Nanobody variants against an alphaproteobacterial DUF3572 domain-containing protein

The target is a DUF3572 domain-containing protein from Alphaproteobacteria; the sequence used may be one domain of it.

Target sequence: MTRSVETPPGGAAHGLAIQGLSFIAEDMDRLGQFLALSGFGPAELRARAGDPAFLGGVLDFLLSDEALVVAFADWAAVDPASVLALRQKLPGGSIE

Starting nanobody, numbered sequentially along the chain: EVQLVESGGGLVQAGGSLRLSCVASGITVSKATIAWYRQPPGNERDWVATIDRVLGVEADSVKGRFTVSRDNAKNTLYLQMNSLEPEDTATYYCWDDNNEIWGQGTLVTVSS

Computed backbone of the complex, before any changes:
């Protein structure tokens, strides 16, 4: 069996963050909270979705509330612990 | 076994277009989170685009010139590349987030 010979830098992190944005966008209350905290308007979300630093902010929002990040992880079928780990692969991580 | 097979690369003049394909087996593309990355010569792999069940997002670096899409009947992911520039020269890879699997890559060379 040939396994992957390299771990891609942030390979899963962009995808997880996009799923995070999808999760937020599907619920008007989550979307409203995200827009309020980020200070962005709805059009700015679309324009910024291609920016890895913005995507890091999406995961930061989800991680700010334990219930929220658990709900997201269930929605995405991922381990909640991996959300924090992958956040570190996007710009603005590893501040400590 | 999950496999991703890229195709559609080649030599193209600046300003031209190409469409890359990523044929998946062992997963259902309509339910997956799959991305395109590219590796310019001598550089690390850069994120290009991601598609999940809800959204398709292209990185700012490709400035609306590239579009990610899929054909669920063919279980295939596409990357439409327009207005190609020499800086787009790279090997393009398909990446499946859930299984952490790369395809073999397809080379795109953009000449001036």
């Amino acid at each position: 069996m040939t396994r992957s010979v390299e771990t891609p830098p942030g390979g899963a992190a962009h995808g997880l963050a996009i799923q995070g944005l999808s999760f937020i966008a599907e619920d008007m209350d989550r979307l409203g909270q995200f827009l309020a905290l980020s200070g962005f308007g709805p059009a700015e979300l679309r324009a910024r979705a291609g920016d890895p630093a913005f995507l890091g902010g999406v995961l930061d929002f989800l991680l700010s509330d334990e219930a929220l990040v658990v709900a997201f992880a269930d929605w995405a079928a991922v381990d909640p612990a991996s959300v924090l780990a992958l956040r570190q692969k996007l710009p603005g991580g590893s501040i400590e | 076994e999950v496999q991703l097979v890229e195709s559609g690369g080649g030599l193209v003049q600046a300003g031209g277009s190409l469409r890359l394909s990523c044929v998946a087996s062992g997963i259902t593309v309509s339910k997956a989170t799959i991305a395109w990355y590219r590796q310019p010569p001598g550089n690390e792999r850069d994120w290009v685009a991601t598609i999940d069940r809800v959204l398709g997002v292209e990185a700012d670096s490709v400035k609306g010139r590239f579009t990610v899409s899929r054909d669920n009947a063919k279980n295939t992911l596409y990357l439409q590349m327009n207005s190609l520039e020499p800086e787009d020269t790279a090997t393009y890879y398909c990446w499946d987030d859930n299984n952490e699997i790369w395809g073999q890559g397809t080379l795109v060379t953009v000449s001036s």

All structures and outcomes described here are computed, not measured: the effect of each sequence change is read from how favorably a structure prediction model rates the resulting interface.

1. The template, meaning the best design so far, is here the starting nanobody. The variant carries A59S, a substitution near the end of CDR2, where A59 touches the target's G50 only lightly. Predicted affinity is essentially unchanged, and the template stays as it was. S59 keeps the same light contact with G50, while the binder's W102 gains a hydrogen bond to the backbone of the target's E6. Serine is nearly as small as alanine, which probably explains why so little changes.

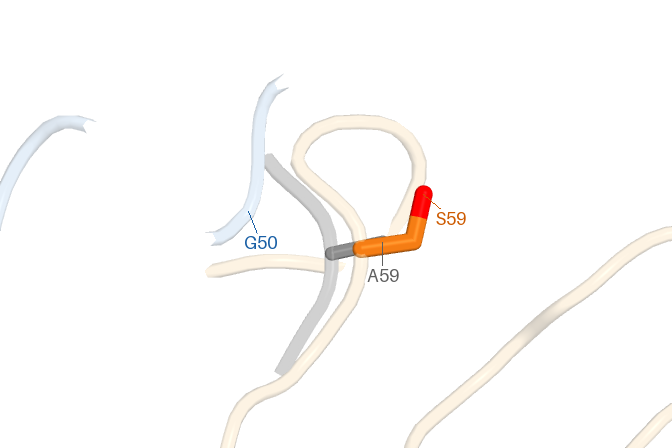
Close-up of A59S beside target residue G50, with the old side chain in gray, the new one in orange and the target in blue. In every panel, a dashed line is a polar contact in that particular model; the text follows the consensus of the predictions, so the two can differ.

2. The next variant carries T50W. T50 lies in CDR2 and packs against I18, on a target helix. The variant scores far below the template, which is kept. The model no longer settles on a dependable placement for W50, so no new contacts can be described. A likely reason is size: tryptophan is much bulkier than threonine and may not fit in the space beside I18.

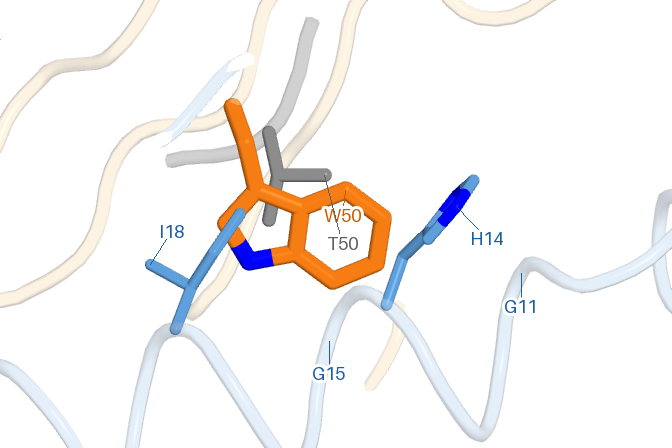
Close-up of T50W with target residues G11, H14, G15 and I18.

3. This variant combines R53G in CDR2 with D97E in CDR3. In the template, R53 lightly touches the target's W75, and D97 makes similarly slight contact with G11, A12, G15 and L16. Predicted affinity is far lower, and neither substitution is carried forward. Neither new residue is placed with confidence. Glycine has no side chain with which to reach W75, which may contribute, but the pair was tested together and the loss cannot be divided between them.

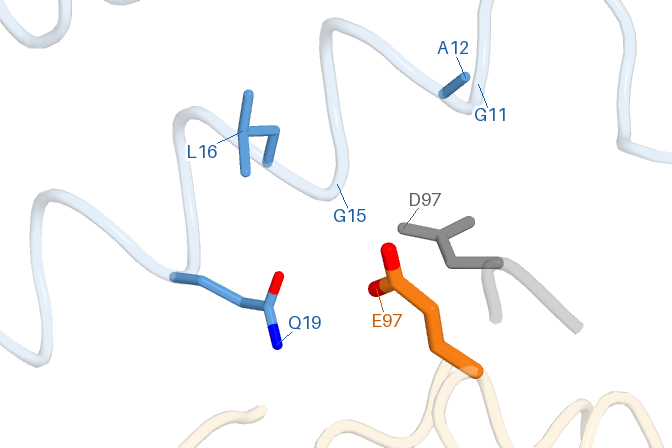
Close-up of D97E with target residues G11, A12, G15, L16 and Q19.

4. V57F is a single substitution in CDR2. V57 packs on two hydrophobic target residues, I18 and A49. The variant scores below the template, which remains in place. The position of F57 is uncertain in the model, so its contacts are unknown. The drop may reflect crowding, since phenylalanine is considerably larger than valine and has to share the space between I18 and A49.

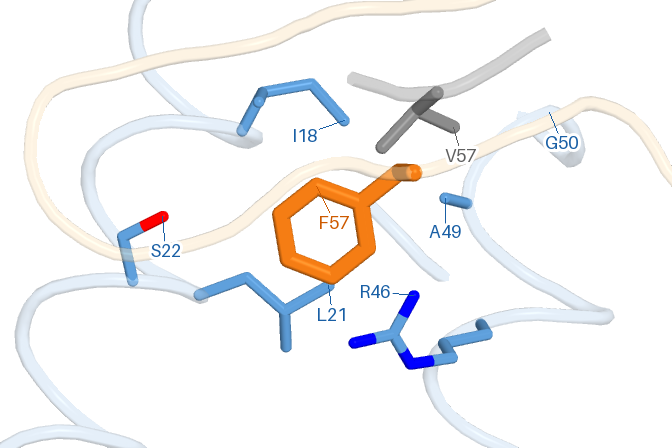
Close-up of V57F with target residues I18, L21, S22, R46, A49 and G50.

5. Two CDR2 substitutions are joined here, V54L/A59H. V54 packs on S22 and E26 of the target, and A59 just grazes G50. Predicted affinity is higher, and the variant becomes the template with both changes. L54 keeps the contacts with S22 and E26, H59 now packs on P52, and the unchanged L55 adds packing on I18. The larger histidine ring plausibly gives position 59 a reach that alanine lacks, though the pair's gain cannot be assigned to either substitution.

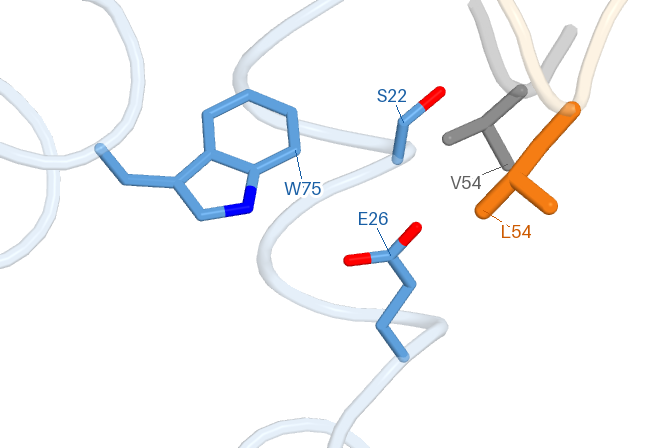
Close-up of V54L with target residues S22, E26 and W75.

6. D52G/V57F changes two CDR2 positions in the new template. D52 hydrogen-bonds to the target's S22, and V57 packs on I18 and A49. The variant scores far below the template, which is retained. Neither G52 nor F57 has a reliable modelled position. Glycine cannot supply the side-chain hydrogen bond that aspartate makes to S22, a probable part of the loss, but the phenylalanine arrives in the same variant and the two effects are not separated.

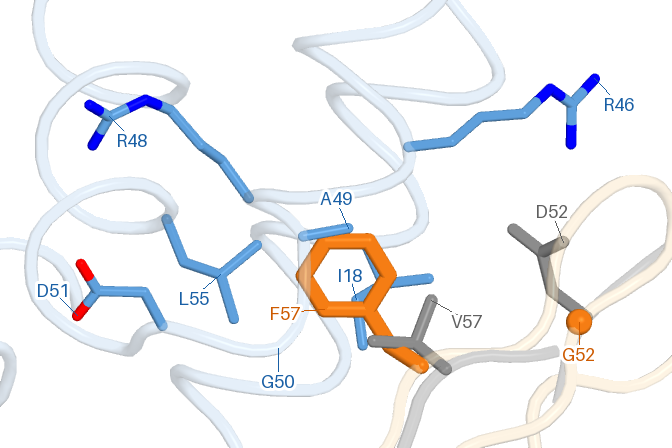
Close-up of V57F and D52G, with the variant laid onto the earlier design's pose, showing target residues I18, R46, R48, A49, G50, D51 and L55.

7. L54I/V57L exchanges one aliphatic side chain for another at two CDR2 positions. L54 packs on the target's S22 and E26, while V57 packs on I18 and A49. Predicted affinity is far lower, and the template does not change. The model gives no trustworthy arrangement for I54 or L57. Both substitutions preserve hydrophobic character, so the shape or size of the side chains may matter here; which of the two does the damage is unresolved.

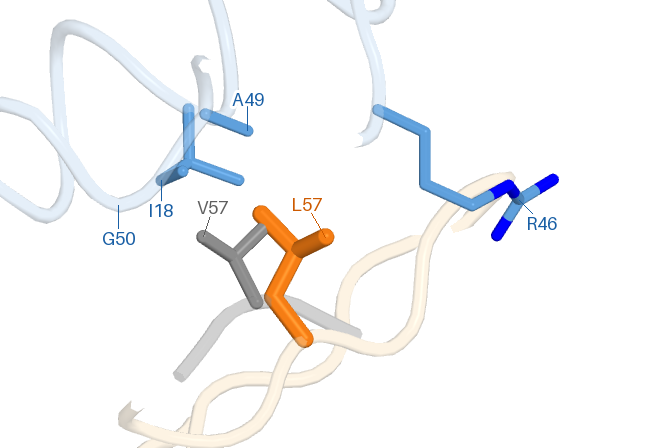
Close-up of V57L with target residues I18, R46, A49 and G50.

8. This variant pairs T33D in CDR1 with L55I in CDR2. T33 packs on G15 and Q19 of the target, and L55 packs on I18 and L21. It scores far below the template, so both original residues stay. Contacts for D33 and I55 cannot be read with any certainty. One possible cause is the new negative charge at position 33, because neither G15 nor Q19 offers an opposite charge; the contribution of L55I remains unknown.

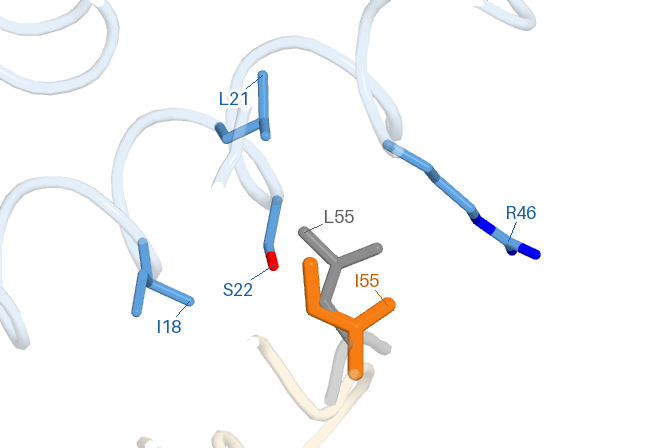
Close-up of L55I with target residues I18, L21, S22 and R46.

9. D52E is tested alone in CDR2, at the residue that hydrogen-bonds to the target's S22. Predicted affinity is lower, and D52 is kept. E52 retains the hydrogen bond to S22 and adds packing on I18 and Q19, while R53 gains packing on W75. In exchange, W47 loses I18, L54 loses S22 and L55 loses L21. Glutamate has the same charge but a longer side chain, so the extra length may be what disturbs its neighbors.

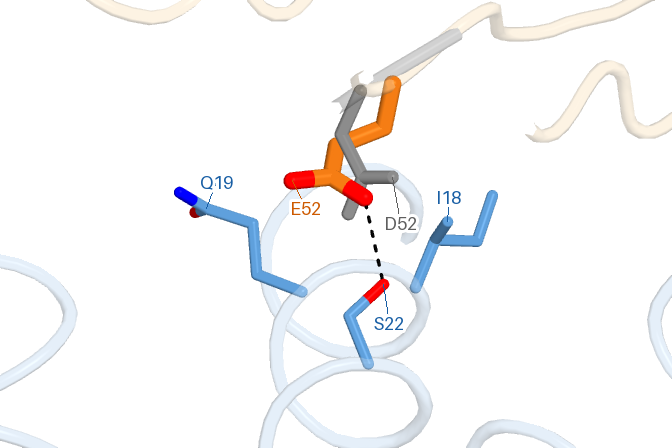
Close-up of D52E with target residues I18, Q19 and S22.

10. L55H/H59S alters two more CDR2 contacts. In the template, L55 packs on the target's I18 and L21, and H59 packs on P52. The variant scores far below the template, which stands. The model leaves the placement of H55 and S59 unsettled. Histidine is more polar than leucine and probably suits the hydrophobic I18 and L21 less well, but the simultaneous change at position 59 prevents a firm assignment.

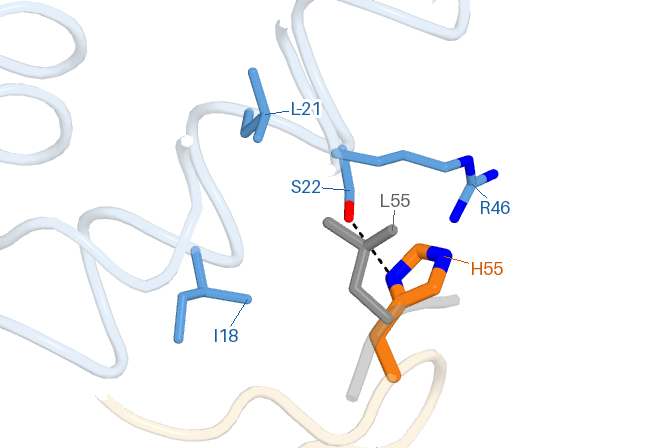
Close-up of L55H with target residues I18, L21, S22 and R46.

11. T33Y in CDR1 is combined with R53S in CDR2. T33 packs on the target's G15 and Q19, and R53 forms a salt bridge with E26. Predicted affinity falls far below that of the template, and neither substitution is adopted. Y33 and S53 both lack a well-defined position. Serine is short and uncharged, so it is unlikely to replace arginine's link to E26; whether tyrosine at position 33 also does harm cannot be told from this pair.

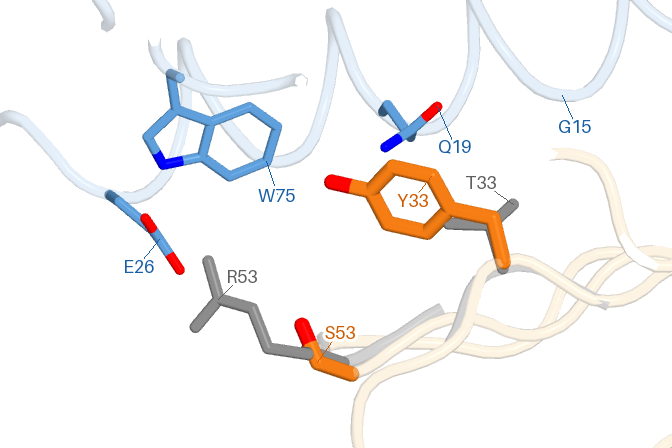
Close-up of T33Y and R53S, with the variant laid onto the earlier design's pose, showing target residues G15, Q19, E26 and W75.

12. L55V/V57A shortens two hydrophobic side chains in CDR2. L55 packs on I18 and L21 of the target, and V57 on I18 and A49. Predicted affinity is about level with the template, which is not replaced. V55 packs on I18, L21 and S22, whereas A57 keeps only A49. Elsewhere, T33 gains a hydrogen bond to Q19 and D52 gains packing on I18, while W47 loses I18. These gains may offset the losses, with both new residues still hydrophobic.

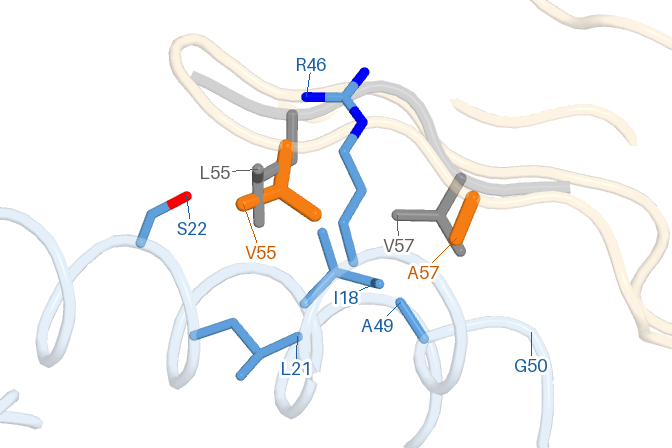
Close-up of L55V and V57A with target residues I18, L21, S22, R46, A49 and G50.

13. D97Q is a single substitution in CDR3. D97 makes only slight contact with the target's G11, A12, G15 and L16. The variant scores above the template and replaces it. Q97 hydrogen-bonds to the backbone of A12 and packs on A12 and G15. T33 and N98 each gain a hydrogen bond to Q19, and N98 gains another to the backbone of A76, although L55 gives up I18. Glutamine is polar without being charged, which probably suits this surface better than aspartate.

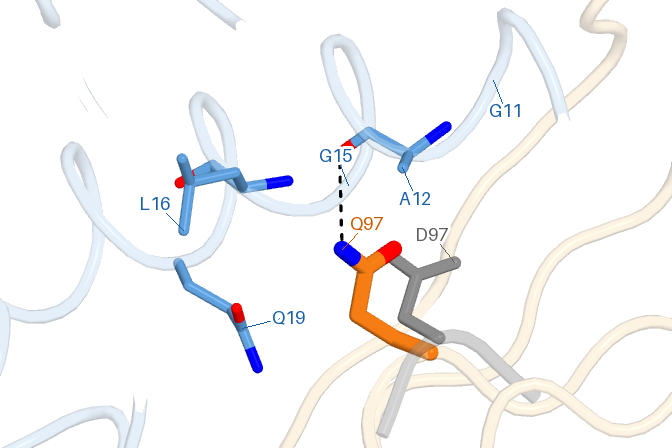
Close-up of D97Q with target residues G11, A12, G15, L16 and Q19.

14. Q97L/E100Q changes two CDR3 residues. Q97 hydrogen-bonds to the backbone of the target's A12 and packs on A12 and G15, while E100 lightly touches T7. Predicted affinity is far lower, and the template is unaltered. L97 packs on Q19 instead, Q100 has no lasting target contact, and Y37 gains a hydrogen bond to the backbone of A12. Leucine's side chain cannot hydrogen-bond, a likely handicap at position 97, though E100Q may share in the loss.

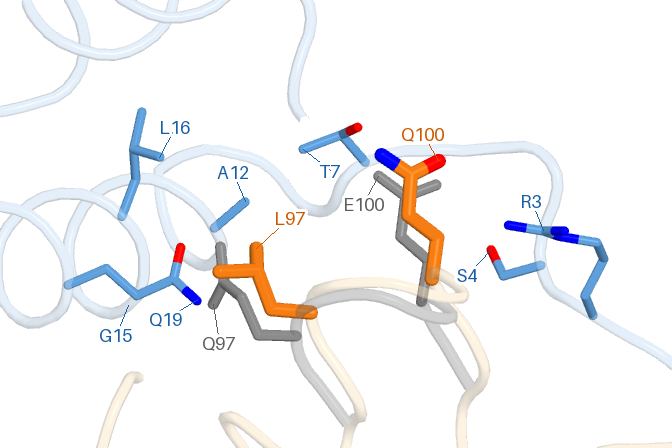
Close-up of Q97L and E100Q with target residues R3, S4, T7, A12, G15, L16 and Q19.

15. L55F is tested alone in CDR2. In the current template, L55 packs on the target's L21. The variant scores level with the template, and L55 is retained. F55 keeps L21 and adds packing on S22, A25 and R46, as might be expected of a larger aromatic side chain. Why this broader contact brings no predicted benefit is not evident from the contacts.

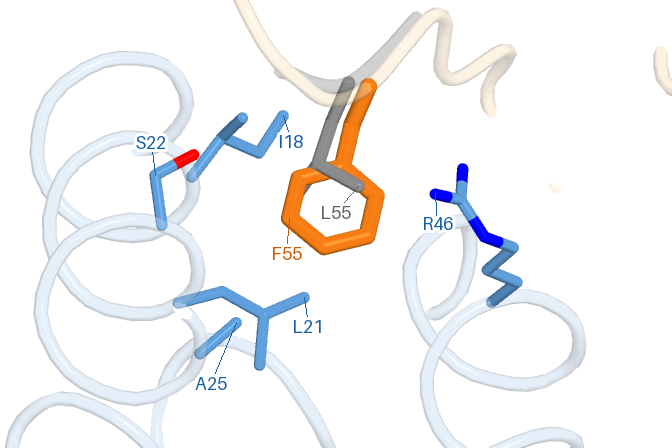
Close-up of L55F with target residues I18, L21, S22, A25 and R46.

16. L55P is a single substitution at the same CDR2 position, where L55 packs on L21 of the target. The variant scores far below the template, which is kept. P55 loses L21 and packs on R46 instead. Proline is rigid and constrains the backbone, so it may prevent this part of the loop from adopting the shape that leucine allows.

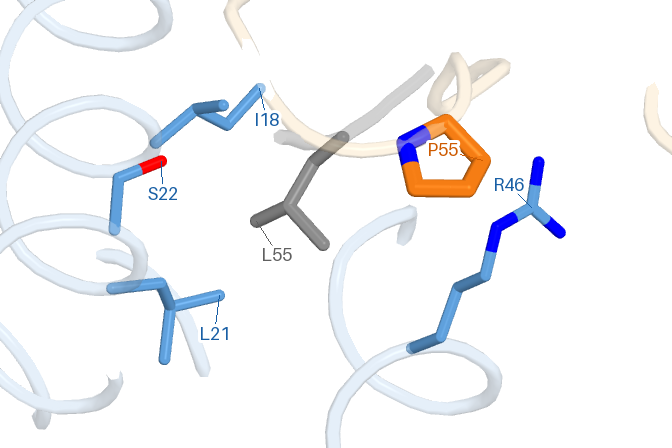
Close-up of L55P with target residues I18, L21, S22 and R46.

17. I34L in CDR1 is combined with L55F in CDR2. I34 has no lasting contact with the target, while L55 packs on L21. Predicted affinity is higher, and both substitutions enter the template. L34 still makes no steady target contact, and F55 packs on L21, S22, A25 and R46, just as it does when L55F is made alone in the same background. That single change scores level, so the gain appears only with I34L present. The contacts do not show why, and I34L was not tested by itself.

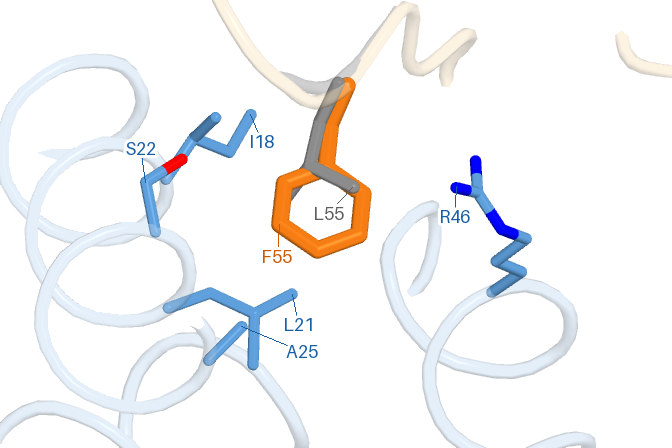
Close-up of L55F with target residues I18, L21, S22, A25 and R46.

18. R53Y/G56A again concerns CDR2. R53 forms a salt bridge with the target's E26, and G56 has no steady target contact. The variant scores above the template and takes its place. Y53 packs on S22, E26 and W75 and hydrogen-bonds to E26, while L54 loses its packing on E26; A56 makes no steady contact. Tyrosine's aromatic ring and polar hydroxyl probably allow it to combine packing with a hydrogen bond, but G56A may also contribute.

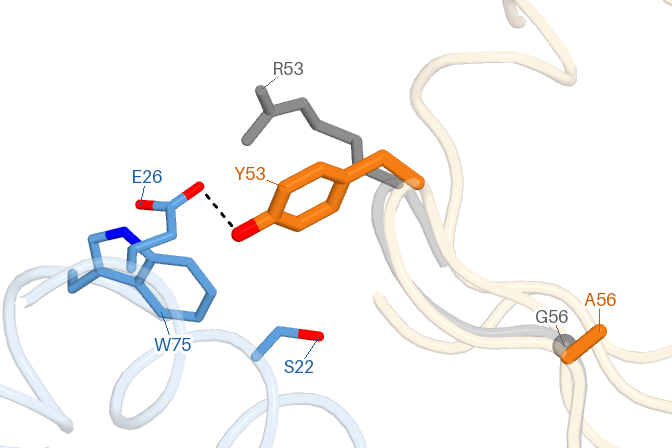
Close-up of R53Y and G56A with target residues S22, E26 and W75.

The best design overall is this last variant, which carries I34L, R53Y, V54L, L55F, G56A, A59H and D97Q relative to the starting nanobody. Its predicted affinity is far higher than that of the start.

Final nanobody: EVQLVESGGGLVQAGGSLRLSCVASGITVSKATLAWYRQPPGNERDWVATIDYLFAVEHDSVKGRFTVSRDNAKNTLYLQMNSLEPEDTATYYCWDQNNEIWGQGTLVTVSS

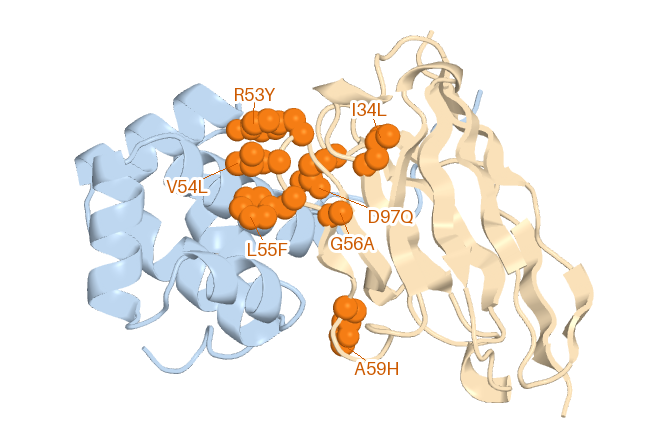
The whole final complex, with the target in pale blue, the binder in pale orange and the side chains that differ from the start shown as orange spheres.

What this target wants from a binder

The predictions favor a CDR2 that lays mostly hydrophobic side chains along the target helix bearing I18, L21, S22 and E26. Position 50 favors a small residue such as threonine over tryptophan. At position 57, valine serves well beside I18 and A49; phenylalanine alone lowers the score, and alanine is tolerated when paired with L55V. Position 55 accepts leucine or phenylalanine, with proline clearly disfavored. Histidine and isoleucine there appear only in losing pairs, so their own effects are uncertain.

Polar contacts need a close fit. D52 is best left as aspartate: it hydrogen-bonds to S22, and the longer glutamate scores lower even with that bond intact. Position 53 favors a side chain that can engage E26 and W75, as tyrosine does, although its gain came together with G56A. Glycine and serine there occur only in losing pairs. Leucine at 54 and histidine at 59, the latter packing on P52, also entered together, so their separate worth is unknown.

In CDR3, the clearest single lesson is glutamine at position 97, which is uncharged yet able to hydrogen-bond to the backbone of A12. N98 and the CDR1 residue T33 support it through Q19. Replacing T33 with aspartate or tyrosine is best treated with caution, since both were tested only in losing pairs. The framework contributes as well, through Y37 at G11, W47 at H14, I18, G50 and L55, and D60 at G50 and D51, but none of these three was varied.

Overall, the predictions advise against excess bulk beside I18, rigidity at position 55 and the loss of polar groups that meet S22 or A12. They also show that added contacts alone do not guarantee a better score.